Mutating an antibody against a lipoyl-binding domain

The target is a lipoyl-binding domain-containing protein from a Candidatus Acetothermia bacterium: MSEENDKYLHLPDLGEVDEVTIVEWLKGEGESFAVGDDLVEVETEKTTFIVDAPAAGRIERILRRAGEKACTGDRLAELTSQL

The starting antibody Fv, with heavy chain (HC) and light chain (LC) each numbered sequentially: VH: EVQLQESGPSLVKPSQTLSLTCSVTGDSVTRLQVSWIRKFPGNKLEYMGYILVSGSIYYHPSLKSRISITRDTSKNQYYLQLNSVTTEDTATYYCASQRKAVWGAGTTVTVSS VL: DIVLTQSPATLSVTPGDSVSLSCRASQSVSIILHWYQQKSHESPRLLIKYATRSVSGIPSRFSGSGSGTDFTLSINSVETEDFGMYFCQQQLEVPLTFGGGTKLEIK

Co-folded model of the target and the binder:
């Protein structure tokens, strides 16, 4: 479970949630982050959730932009590993 | 910096409608999830309901027959309306945005004859 | 509704003690559980979000742990300004619910 999680930010399993909408990216393309930093806020049909960084890195490319939808396990962004 | 401020009456008679306003500064009401929360005597907290960024509104089931939460983008305000109040609605009322980690100062409403 | 049960209801301590406050959910809330402090005559203050995540401006003596149904707020070396009420709150399922609270008081 290594290269996929190192290369991509995924929408985590939120339980009985089928779909979210991206509300706002809290880090932009090219921006670095530490483990645990807030990266993106998503909205379920019921409430909101913030996806945080699983490791230090940088946003290489945003794959799901604000207003777009995503399901559990979807790739939300491409990441570059911490150097 | 986002700030929230509640305003409205401190005393309401039973059977009347309680109307409160939450004024927002530092961000737009279209970009915030805002909740109405109340604290009863005895330190119990209740989420009354909230409006999502999308505009979807959720109410506590015990209140849904008499509660209304709305927003006005031109005034940058949220509103709470609670109909047919009883003395059991006596509480301190807050508006809050969890994403911004900000609560208003709260407004204490007493329902009494 | 997801019921959050906080224990103990009251915790009496001396400043300098380290303490743990418990919150148990009636069903899994994953990590979508937050901790609030409320002192007399103040609005609640967010201490920990998403079970373990720090909040800007909150002293490092506050930390959170747990996931699923069992959660803990830890205060390392309680200070006099820490006395007050502590609430957990889940944000996974509607209606959003708070625990009944733990009162932290001076011994």
């Amino acid at each position: 479970m290594s290269e996929e999680n190192d290369k991509y930010l995924h929408l985590p399993d939120l339980g009985e949630v089928d779909e979210v909408t991206i509300v706002e990216w809290l880090k932009g393309e090219g921006e670095s982050f530490a483990v645990g930093d807030d990266l993106v806020e998503v909205e379920t049909e019921k409430t909101t959730f913030i996806v945080d960084a699983p490791a230090a890195g940088r946003i290489e490319r945003i794959l799901r932009r604000a207003g777009e939808k995503a399901c559990t396990g979807d790739r939300l962004a491409e990441l570059t590993s911490q150097l | 910096e986002v700030q929230l401020q509640e305003s409205g009456p401190s005393l309401v008679k039973p059977s009347q409608t309680l109307s409160l306003t939450c004024s927002v500064t530092g961000d737009s009401v279209t970009r915030l999830q805002v909740s109405w929360i109340r604290k009863f005597p005895g330190n119990k907290l209740e989420y009354m309901g909230y409006i999502l960024v999308s505009g979807s509104i959720y109410y506590h089931p015990s209140l849904k027959s008499r509660i209304s939460i709305t927003r006005d983008t031109s005034k940058n305000q949220y509103y709470l309306q609670l109909n047919s109040v009883t003395t059991e609605d006596t509480a301190t009322y807050y508006c809050a945005s969890q994403r911004k980690a900000v609560w208003g100062a709260g407004t204490t409403v007493t329902v009494s004859s | 509704d997801i019921v959050l049960t906080q224990s103990p209801a009251t915790l009496s301590v001396t400043p300098g003690d380290s303490v743990s406050l418990s919150c148990r959910a009636s069903q899994s809330v994953s990590i979508i559980l937050h901790w609030y402090q409320q002192k007399s005559h103040e609005s609640p203050r967010l201490l920990i979000k998403y079970a373990t995540r720090s909040v800007s401006g909150i002293p490092s003596r506050f930390s959170g742990s747990g996931s699923g149904t069992d959660f803990t707020l830890s205060i390392n070396s309680v200070e006099t300004e820490d006395f007050g009420m502590y609430f957990c709150q889940q944000q996974l399922e509607v209606p959003l619910t708070f625990g009944g609270g733990t009162k932290l008081e001076i011994k």

All structures and binding effects here come from computation, not measurement.

The first variant puts leucine in place of HC Tyr50 and tyrosine in place of LC Arg53. HC Tyr50 lies against target Lys46 and hydrogen-bonds to its backbone, while the arginine forms salt bridges with target Asp38 and Asp52. The pair is a large predicted loss for binding. No reliable complex emerges, but giving up both a backbone bond and a charge match is a plausible cause.

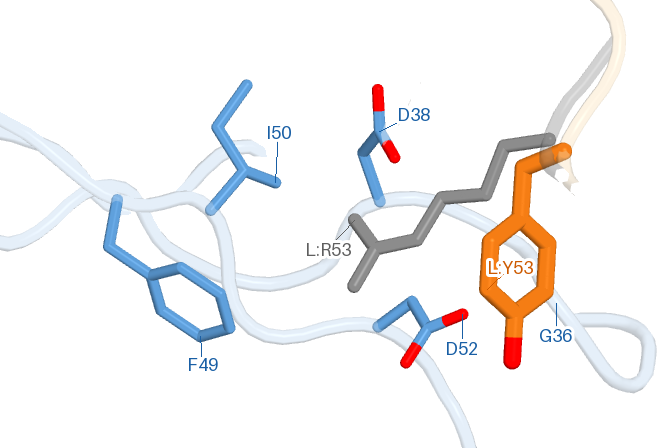
Tyrosine in place of LC Arg53, overlaid on the earlier pose near target Asp38 and Asp52, with the old side chain gray, the new one orange and target residues blue. The close-ups each come from a single predicted structure, whose polar contacts are dashed; the description keeps to bonds found in a majority of the models.

Next come lysine in place of HC Arg99, which pairs with target Glu24 and Glu41, and phenylalanine in place of LC Leu92, which grazes target Leu14. Relative to the starting design, this variant is predicted to bind much worse. Its placement is uncertain. Lysine keeps the charge, so arginine's reach and multiple hydrogen-bond donors may matter, or the phenylalanine may be too bulky.

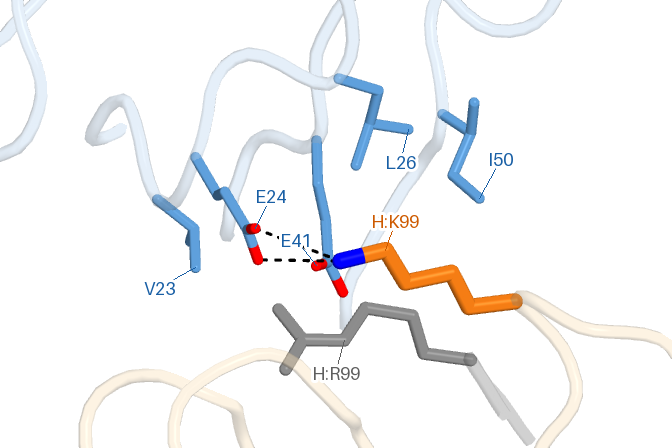
Lysine in place of HC Arg99, with target Glu24, Leu26, Glu41 and Ile50.

Another variant has aspartate in place of HC Ser54 and lysine in place of HC Tyr58. The serine hydrogen-bonds to target Glu43, and the tyrosine rests on target Glu45 and Lys46, bonding to the Glu45 backbone. Our computational screen predicts weaker binding. There are no dependable contacts to inspect, but each mutation could bring like charges together: aspartate by Glu43, lysine by Lys46.

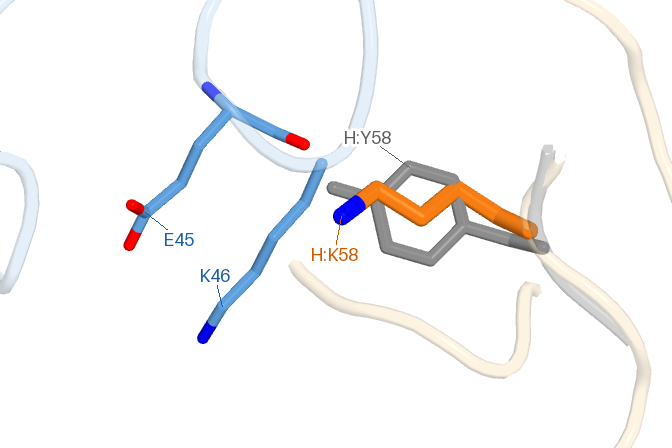
Lysine in place of HC Tyr58, overlaid on the earlier pose beside target Glu45 and Lys46.

Serine in place of HC Arg31 and isoleucine in place of LC Leu92 alter residues with little or no target contact. Grafting them onto the starting design is expected to loosen its grip. The model settles on no clear pose, and the old contacts do not explain the loss.

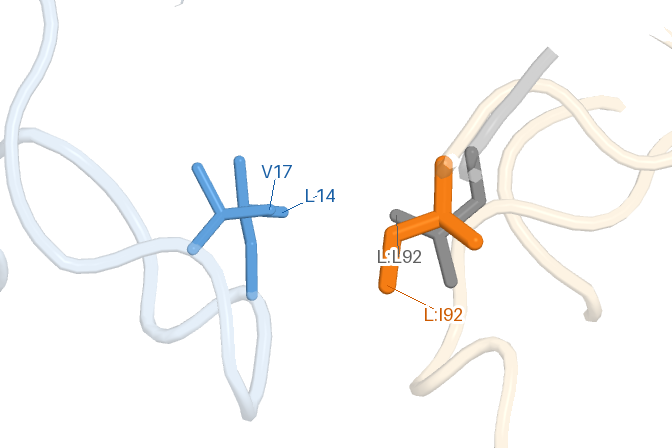
Isoleucine in place of LC Leu92, with target Leu14 and Val17.

The next variant combines proline in place of HC Val53, lysine in place of HC Ser56 and phenylalanine in place of HC Tyr58. The valine touches target Val23 and bonds through its backbone to Glu43, the serine has no steady partner, and the tyrosine bonds to the backbone of target Glu45. Together they are a predicted gain for binding, giving a new best design so far.

HC Pro53 now nestles against target Val23 and Thr48. HC Phe58 keeps a ring against target Lys46, while HC Lys56 takes over the bond to Glu45. HC Gln33 gains a bond to target Thr47, though LC Val94 leaves target Lys46 and HC Asp27 nears the like-charged target Glu24. Proline may help by stiffening the loop, but no single mutation can be credited. All three carry forward.

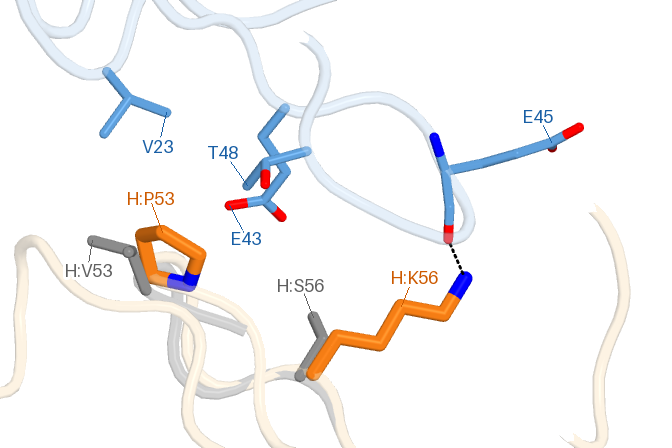
Proline in place of HC Val53 and lysine in place of HC Ser56, with target Val23, Glu43, Glu45 and Thr48.

Onto this design go tryptophan in place of HC Leu52, histidine in place of HC Arg99 and lysine in place of LC Arg53. The leucine sits against target Glu43, Lys46 and Thr47, and both arginines form salt bridges. Relative to the best design so far, this is expected to bind worse. The antibody shifts: tryptophan meets target Glu41 and Thr48, histidine bonds to target Asp38, and lysine finds no lasting partner. The new contacts apparently fail to replace what the arginines supplied.

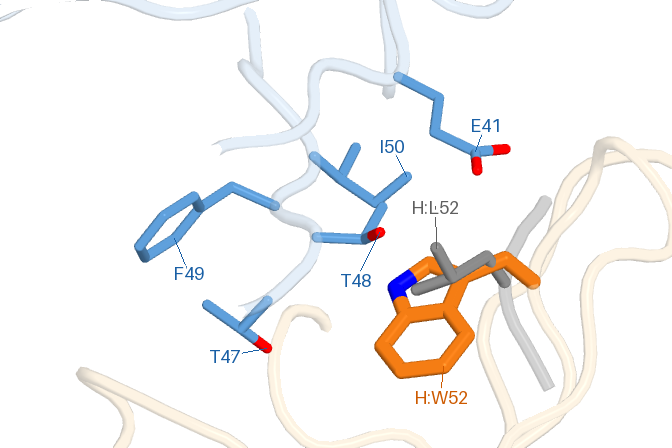
Tryptophan in place of HC Leu52 near target Glu41 and Thr48, with the earlier antibody overlaid on the new pose.

Glutamate in place of HC Gln33 comes with tyrosine in place of LC Gln91. Both glutamines hydrogen-bond to target Thr47, and HC Gln33 also to target Thr48. The screen predicts that the pair weakens binding. Tyrosine lies against both threonines, but glutamate makes no steady contact, perhaps because a charge is poorly accommodated at HC position 33.

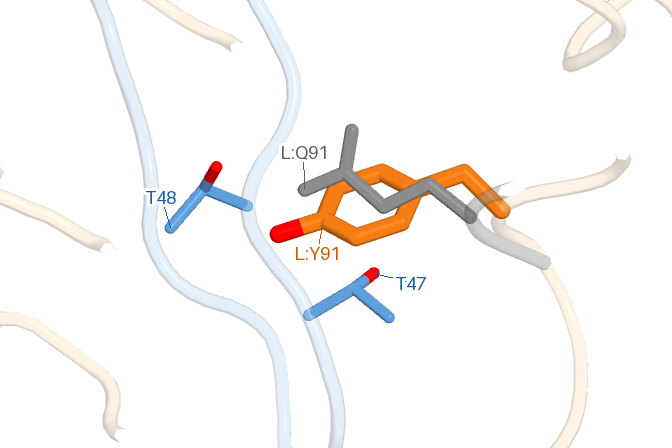
Tyrosine in place of LC Gln91, with target Thr47 and Thr48.

Now take threonine in place of HC Arg31, which only brushes target Val23, and glycine in place of HC Tyr50, which bonds to the backbone of target Lys46. Adding these to the best design so far greatly loosens its modelled grip. No trustworthy pose results. Glycine has no side chain to make that bond and may also leave a cavity.

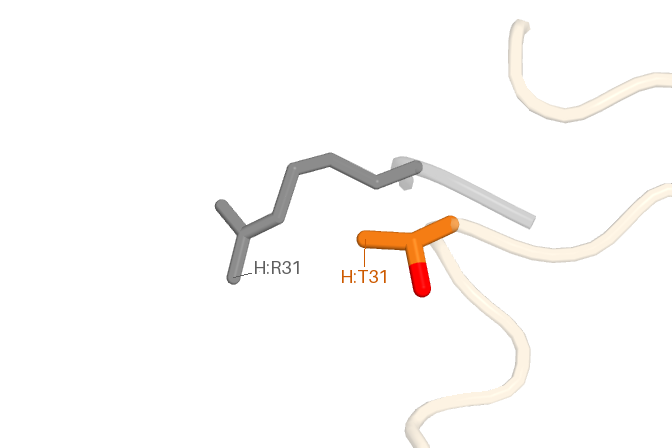
Threonine in place of HC Arg31, with no target residue near enough to draw.

Another variant carries glutamine in place of HC Pro53, arginine in place of HC Ser54 and asparagine in place of HC Arg99. On the target, the proline touches Val23 and Thr48, the serine bonds to Glu43, and the original arginine pairs with Glu24 and Glu41. The combination is a large computed loss for binding. In a shifted pose, all three new residues merely skim the target, so the loss likely reflects several contacts disappearing at once.

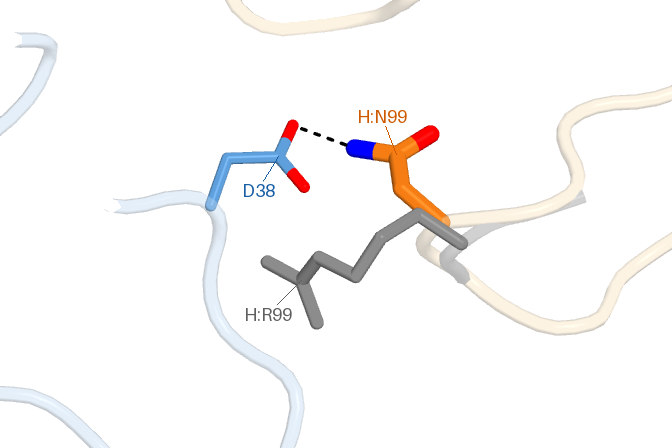
Asparagine in place of HC Arg99 near target Asp38, with the earlier antibody overlaid on the new pose.

Arginine in place of HC Tyr50, proline in place of HC Leu52 and leucine in place of HC Pro53 change a stretch that contacts target Val23, Glu43 and Lys46 through Thr48. Compared with the best design so far, this variant is predicted to bind far worse. It cannot be placed with confidence. Moving the proline may reshape the loop, and the arginine may repel target Lys46.

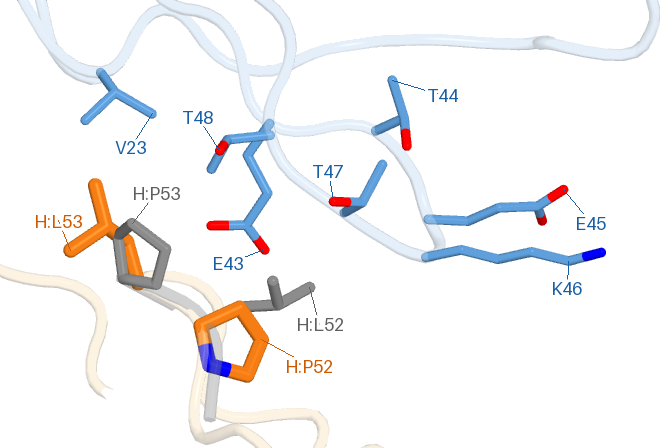
Proline in place of HC Leu52 and leucine in place of HC Pro53, overlaid on the earlier pose near target Val23 and Glu43 through Thr48.

Next are isoleucine in place of HC Tyr50 and phenylalanine in place of HC Ser54, whose hydroxyls bond to the target's Lys46 backbone and Glu43, respectively. The screen predicts much weaker binding. The pose is unresolved, but neither new side chain can form a hydrogen bond, which may account for the drop.

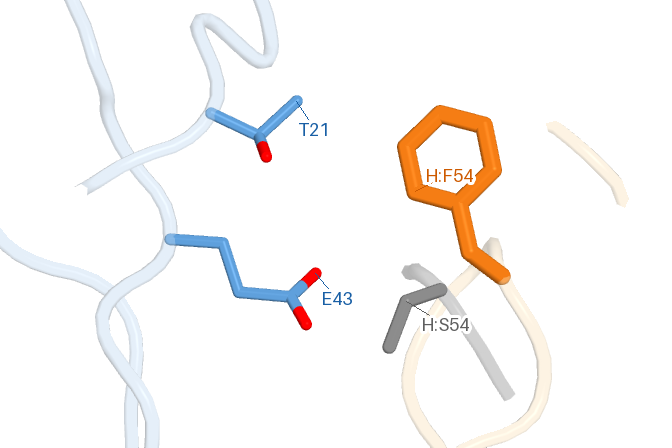
Phenylalanine in place of HC Ser54, overlaid on the earlier pose near target Thr21 and Glu43.

Isoleucine in place of HC Pro53 comes with glutamate in place of HC Phe58 and threonine in place of LC Gln91. The proline contacts target Val23 and Thr48, the phenylalanine target Lys46, and the glutamine target Thr47. Grafting these on is predicted to loosen the grip sharply. With no reliable structure, lost loop rigidity and lost aromatic packing are only possible explanations.

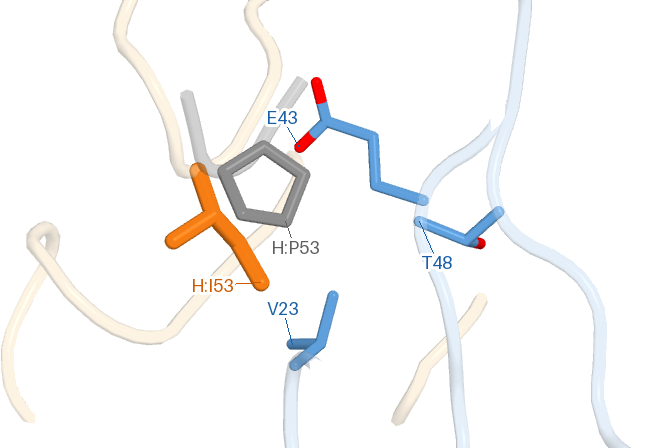
Isoleucine in place of HC Pro53, overlaid on the earlier pose near target Val23, Glu43 and Thr48.

Phenylalanine in place of HC Tyr50 and tyrosine in place of HC Ser54 revisit the residues bonded to target Lys46 and Glu43. The pair is a large predicted loss for binding, again with no clear pose. Keeping a ring at HC position 50 is not enough here. Its hydroxyl may be needed, or tyrosine may be too large for the serine's spot.

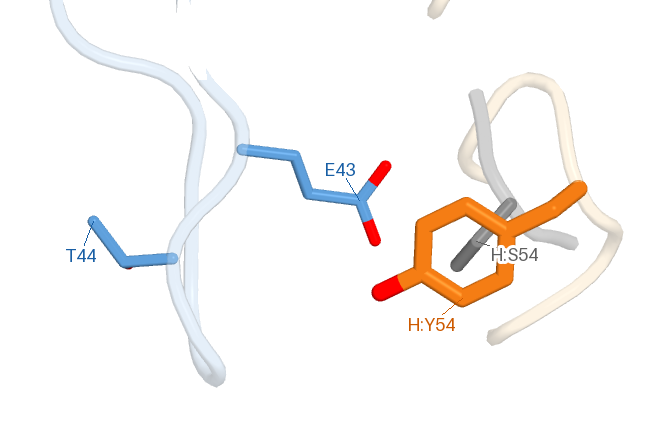
Tyrosine in place of HC Ser54, overlaid on the earlier pose near target Glu43 and Thr44.

The next variant has aspartate in place of HC Tyr50, lysine in place of HC Pro53 and tryptophan in place of LC Tyr50. The HC residues contact target Lys46, Val23 and Thr48, while LC Tyr50 lies on target Phe49 and Ile50 and bonds to the latter's backbone. Against the best design so far, this is expected to bind much worse.

The pose shifts. Tryptophan keeps the LC tyrosine's contacts and adds target Pro12, and lysine pairs with target Glu24. However, aspartate holds nothing steadily, and HC Gln33 loses bonds to target Thr47 and the Thr48 backbone. These central losses seem to outweigh the additions.

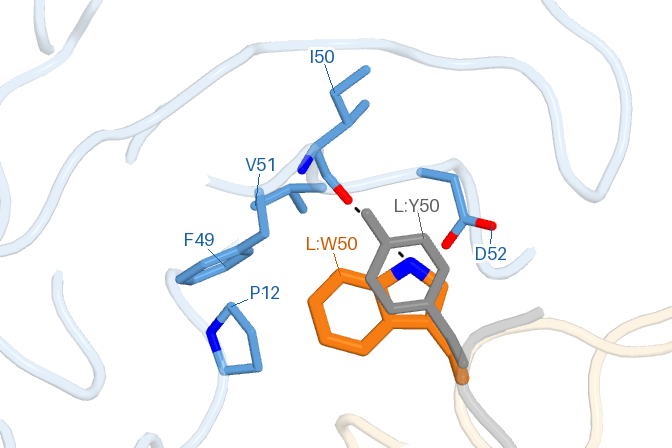
Tryptophan in place of LC Tyr50 near target Pro12, Phe49 and Ile50, with the earlier antibody overlaid on the new pose.

Phenylalanine in place of HC Leu52 is joined by phenylalanine in place of LC Tyr50 and leucine in place of LC Arg53. HC Leu52 rests on target Glu43, Lys46 and Thr47. Both LC residues bond to the backbone of target Ile50, and the arginine also pairs with target Asp52. The screen predicts weaker binding. The antibody docks differently, with HC Phe52 against target Glu41 and Thr48 and both new LC residues nearly disengaged, plausibly because they lack polar groups.

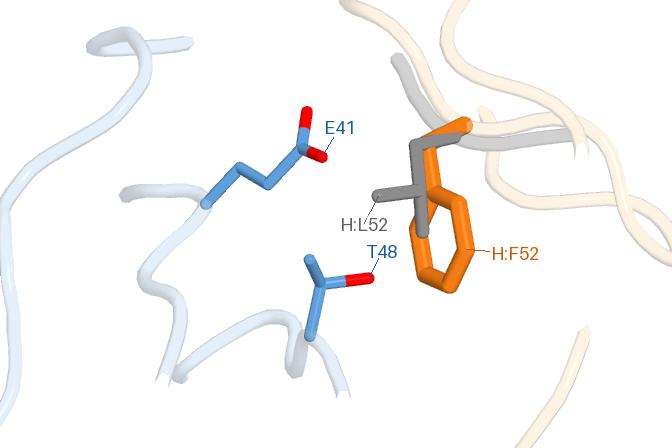
Phenylalanine in place of HC Leu52 near target Glu41 and Thr48, with the earlier antibody overlaid on the new pose.

Now consider leucine in place of HC Gln33, which hydrogen-bonds to target Thr47 and Thr48, and aspartate in place of LC Gln91, which bonds to target Thr47. Grafting the pair on greatly improves the predicted grip, and both carry forward in the new best design so far.

Leucine fits against both threonines, while aspartate hardly reaches the target. The unmutated HC Arg99 changes partners, trading its salt bridges with target Glu24 and Glu41 for hydrogen bonds to Thr47 and Thr48, including the Thr48 backbone. HC Lys56 loses its bond to target Glu45. One reading is that leucine supplies nonpolar contact while the arginine takes over the glutamines' bonding, perhaps steered by the aspartate. Neither mutation is tested alone.

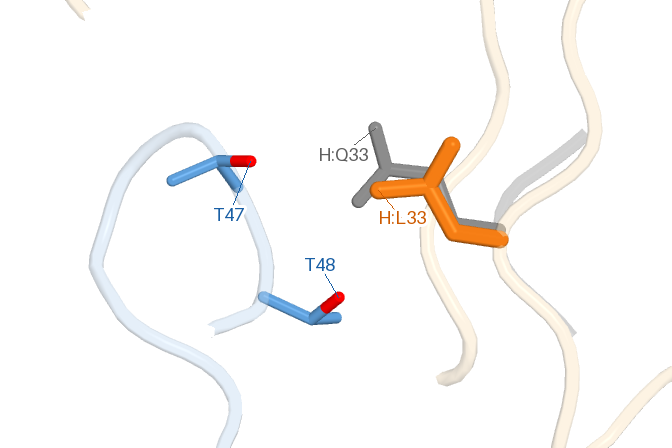
Leucine in place of HC Gln33, with target Thr47 and Thr48.

Tyrosine in place of HC Pro53, aspartate in place of HC Lys56 and tyrosine in place of HC Phe58 follow. The proline touches target Val23 and Thr48, the lysine skims target Glu43 and Glu45, and the phenylalanine leans on target Lys46. This set is a large computed loss for binding.

In the shifted pose, HC Tyr53 makes broad contact and bonds to target Glu41, but the other new residues have no steady partners. HC Arg99 returns to its salt bridges, and both it and HC Leu33 let go of target Thr47. The bulky HC Tyr53 may displace the favored arrangement, and the aspartate may be repelled by the target's glutamates.

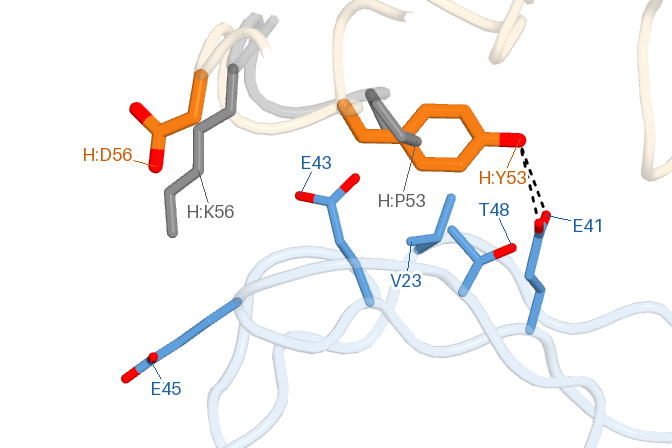
Tyrosine in place of HC Pro53 and aspartate in place of HC Lys56, with target Val23, Glu41, Glu43, Glu45 and Thr48.

Histidine in place of HC Lys56, which grazes target Glu43 and Glu45, is paired with leucine in place of LC Ile32, which rests on target Phe49. Relative to the best design so far, this variant is predicted to bind better, and both mutations are kept. Histidine just brushes target Glu43, and leucine stays on target Phe49. HC Asp27 no longer sits close to target Glu24, while HC Leu33 loses contact with target Thr47. Reduced repulsion or a better fit may help, but the contacts give no clear explanation.

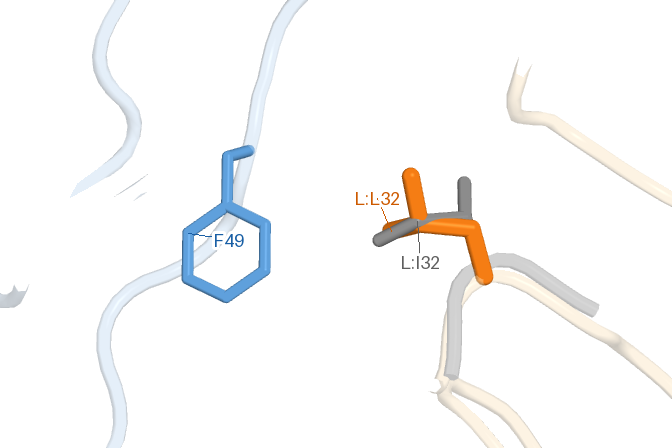
Leucine in place of LC Ile32, with target Phe49.

That variant is the best overall, with a confidently modelled interface and much stronger predicted binding than the start. Its new residues are HC Leu33, Pro53, His56 and Phe58, and LC Leu32 and Asp91.

The final design: VH: EVQLQESGPSLVKPSQTLSLTCSVTGDSVTRLLVSWIRKFPGNKLEYMGYILPSGHIFYHPSLKSRISITRDTSKNQYYLQLNSVTTEDTATYYCASQRKAVWGAGTTVTVSS VL: DIVLTQSPATLSVTPGDSVSLSCRASQSVSILLHWYQQKSHESPRLLIKYATRSVSGIPSRFSGSGSGTDFTLSINSVETEDFGMYFCQQDLEVPLTFGGGTKLEIK

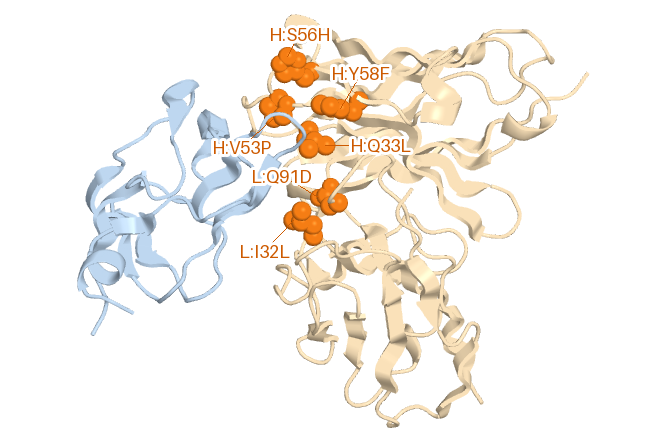
The final complex, with the target pale blue, the antibody pale orange and side chains that differ from the start as orange spheres.

The predictions favor a binder that follows the target from Lys46 to Ile50 and hydrogen-bonds to its backbone, using HC Tyr50, HC Arg99, LC Tyr50 and LC Arg53. Nonpolar side chains surround those bonds: HC Leu33 on target Thr48, HC Leu52 on target Lys46 and Thr47, HC Pro53 on target Val23, HC Phe58 on target Lys46, and LC Leu32 on target Phe49. The target's acidic residues suit small polar or positive partners, with HC Ser54 meeting Glu43, HC Thr30 and Lys100 meeting Glu24, LC Lys49 meeting Asp38, and LC Arg53 meeting Asp52.

The predictions disfavor replacing those backbone-bonding tyrosines and arginines, adding bulk at HC positions 52 to 54, and placing acidic residues near target Glu43 and Glu45. Every variant lacking HC Tyr50 fares much worse, although mutations always come in groups, so individual blame remains an inference. Extra contacts or salt bridges alone do not ensure a predicted gain, and the variants that improve refine the fit while leaving the pose in place.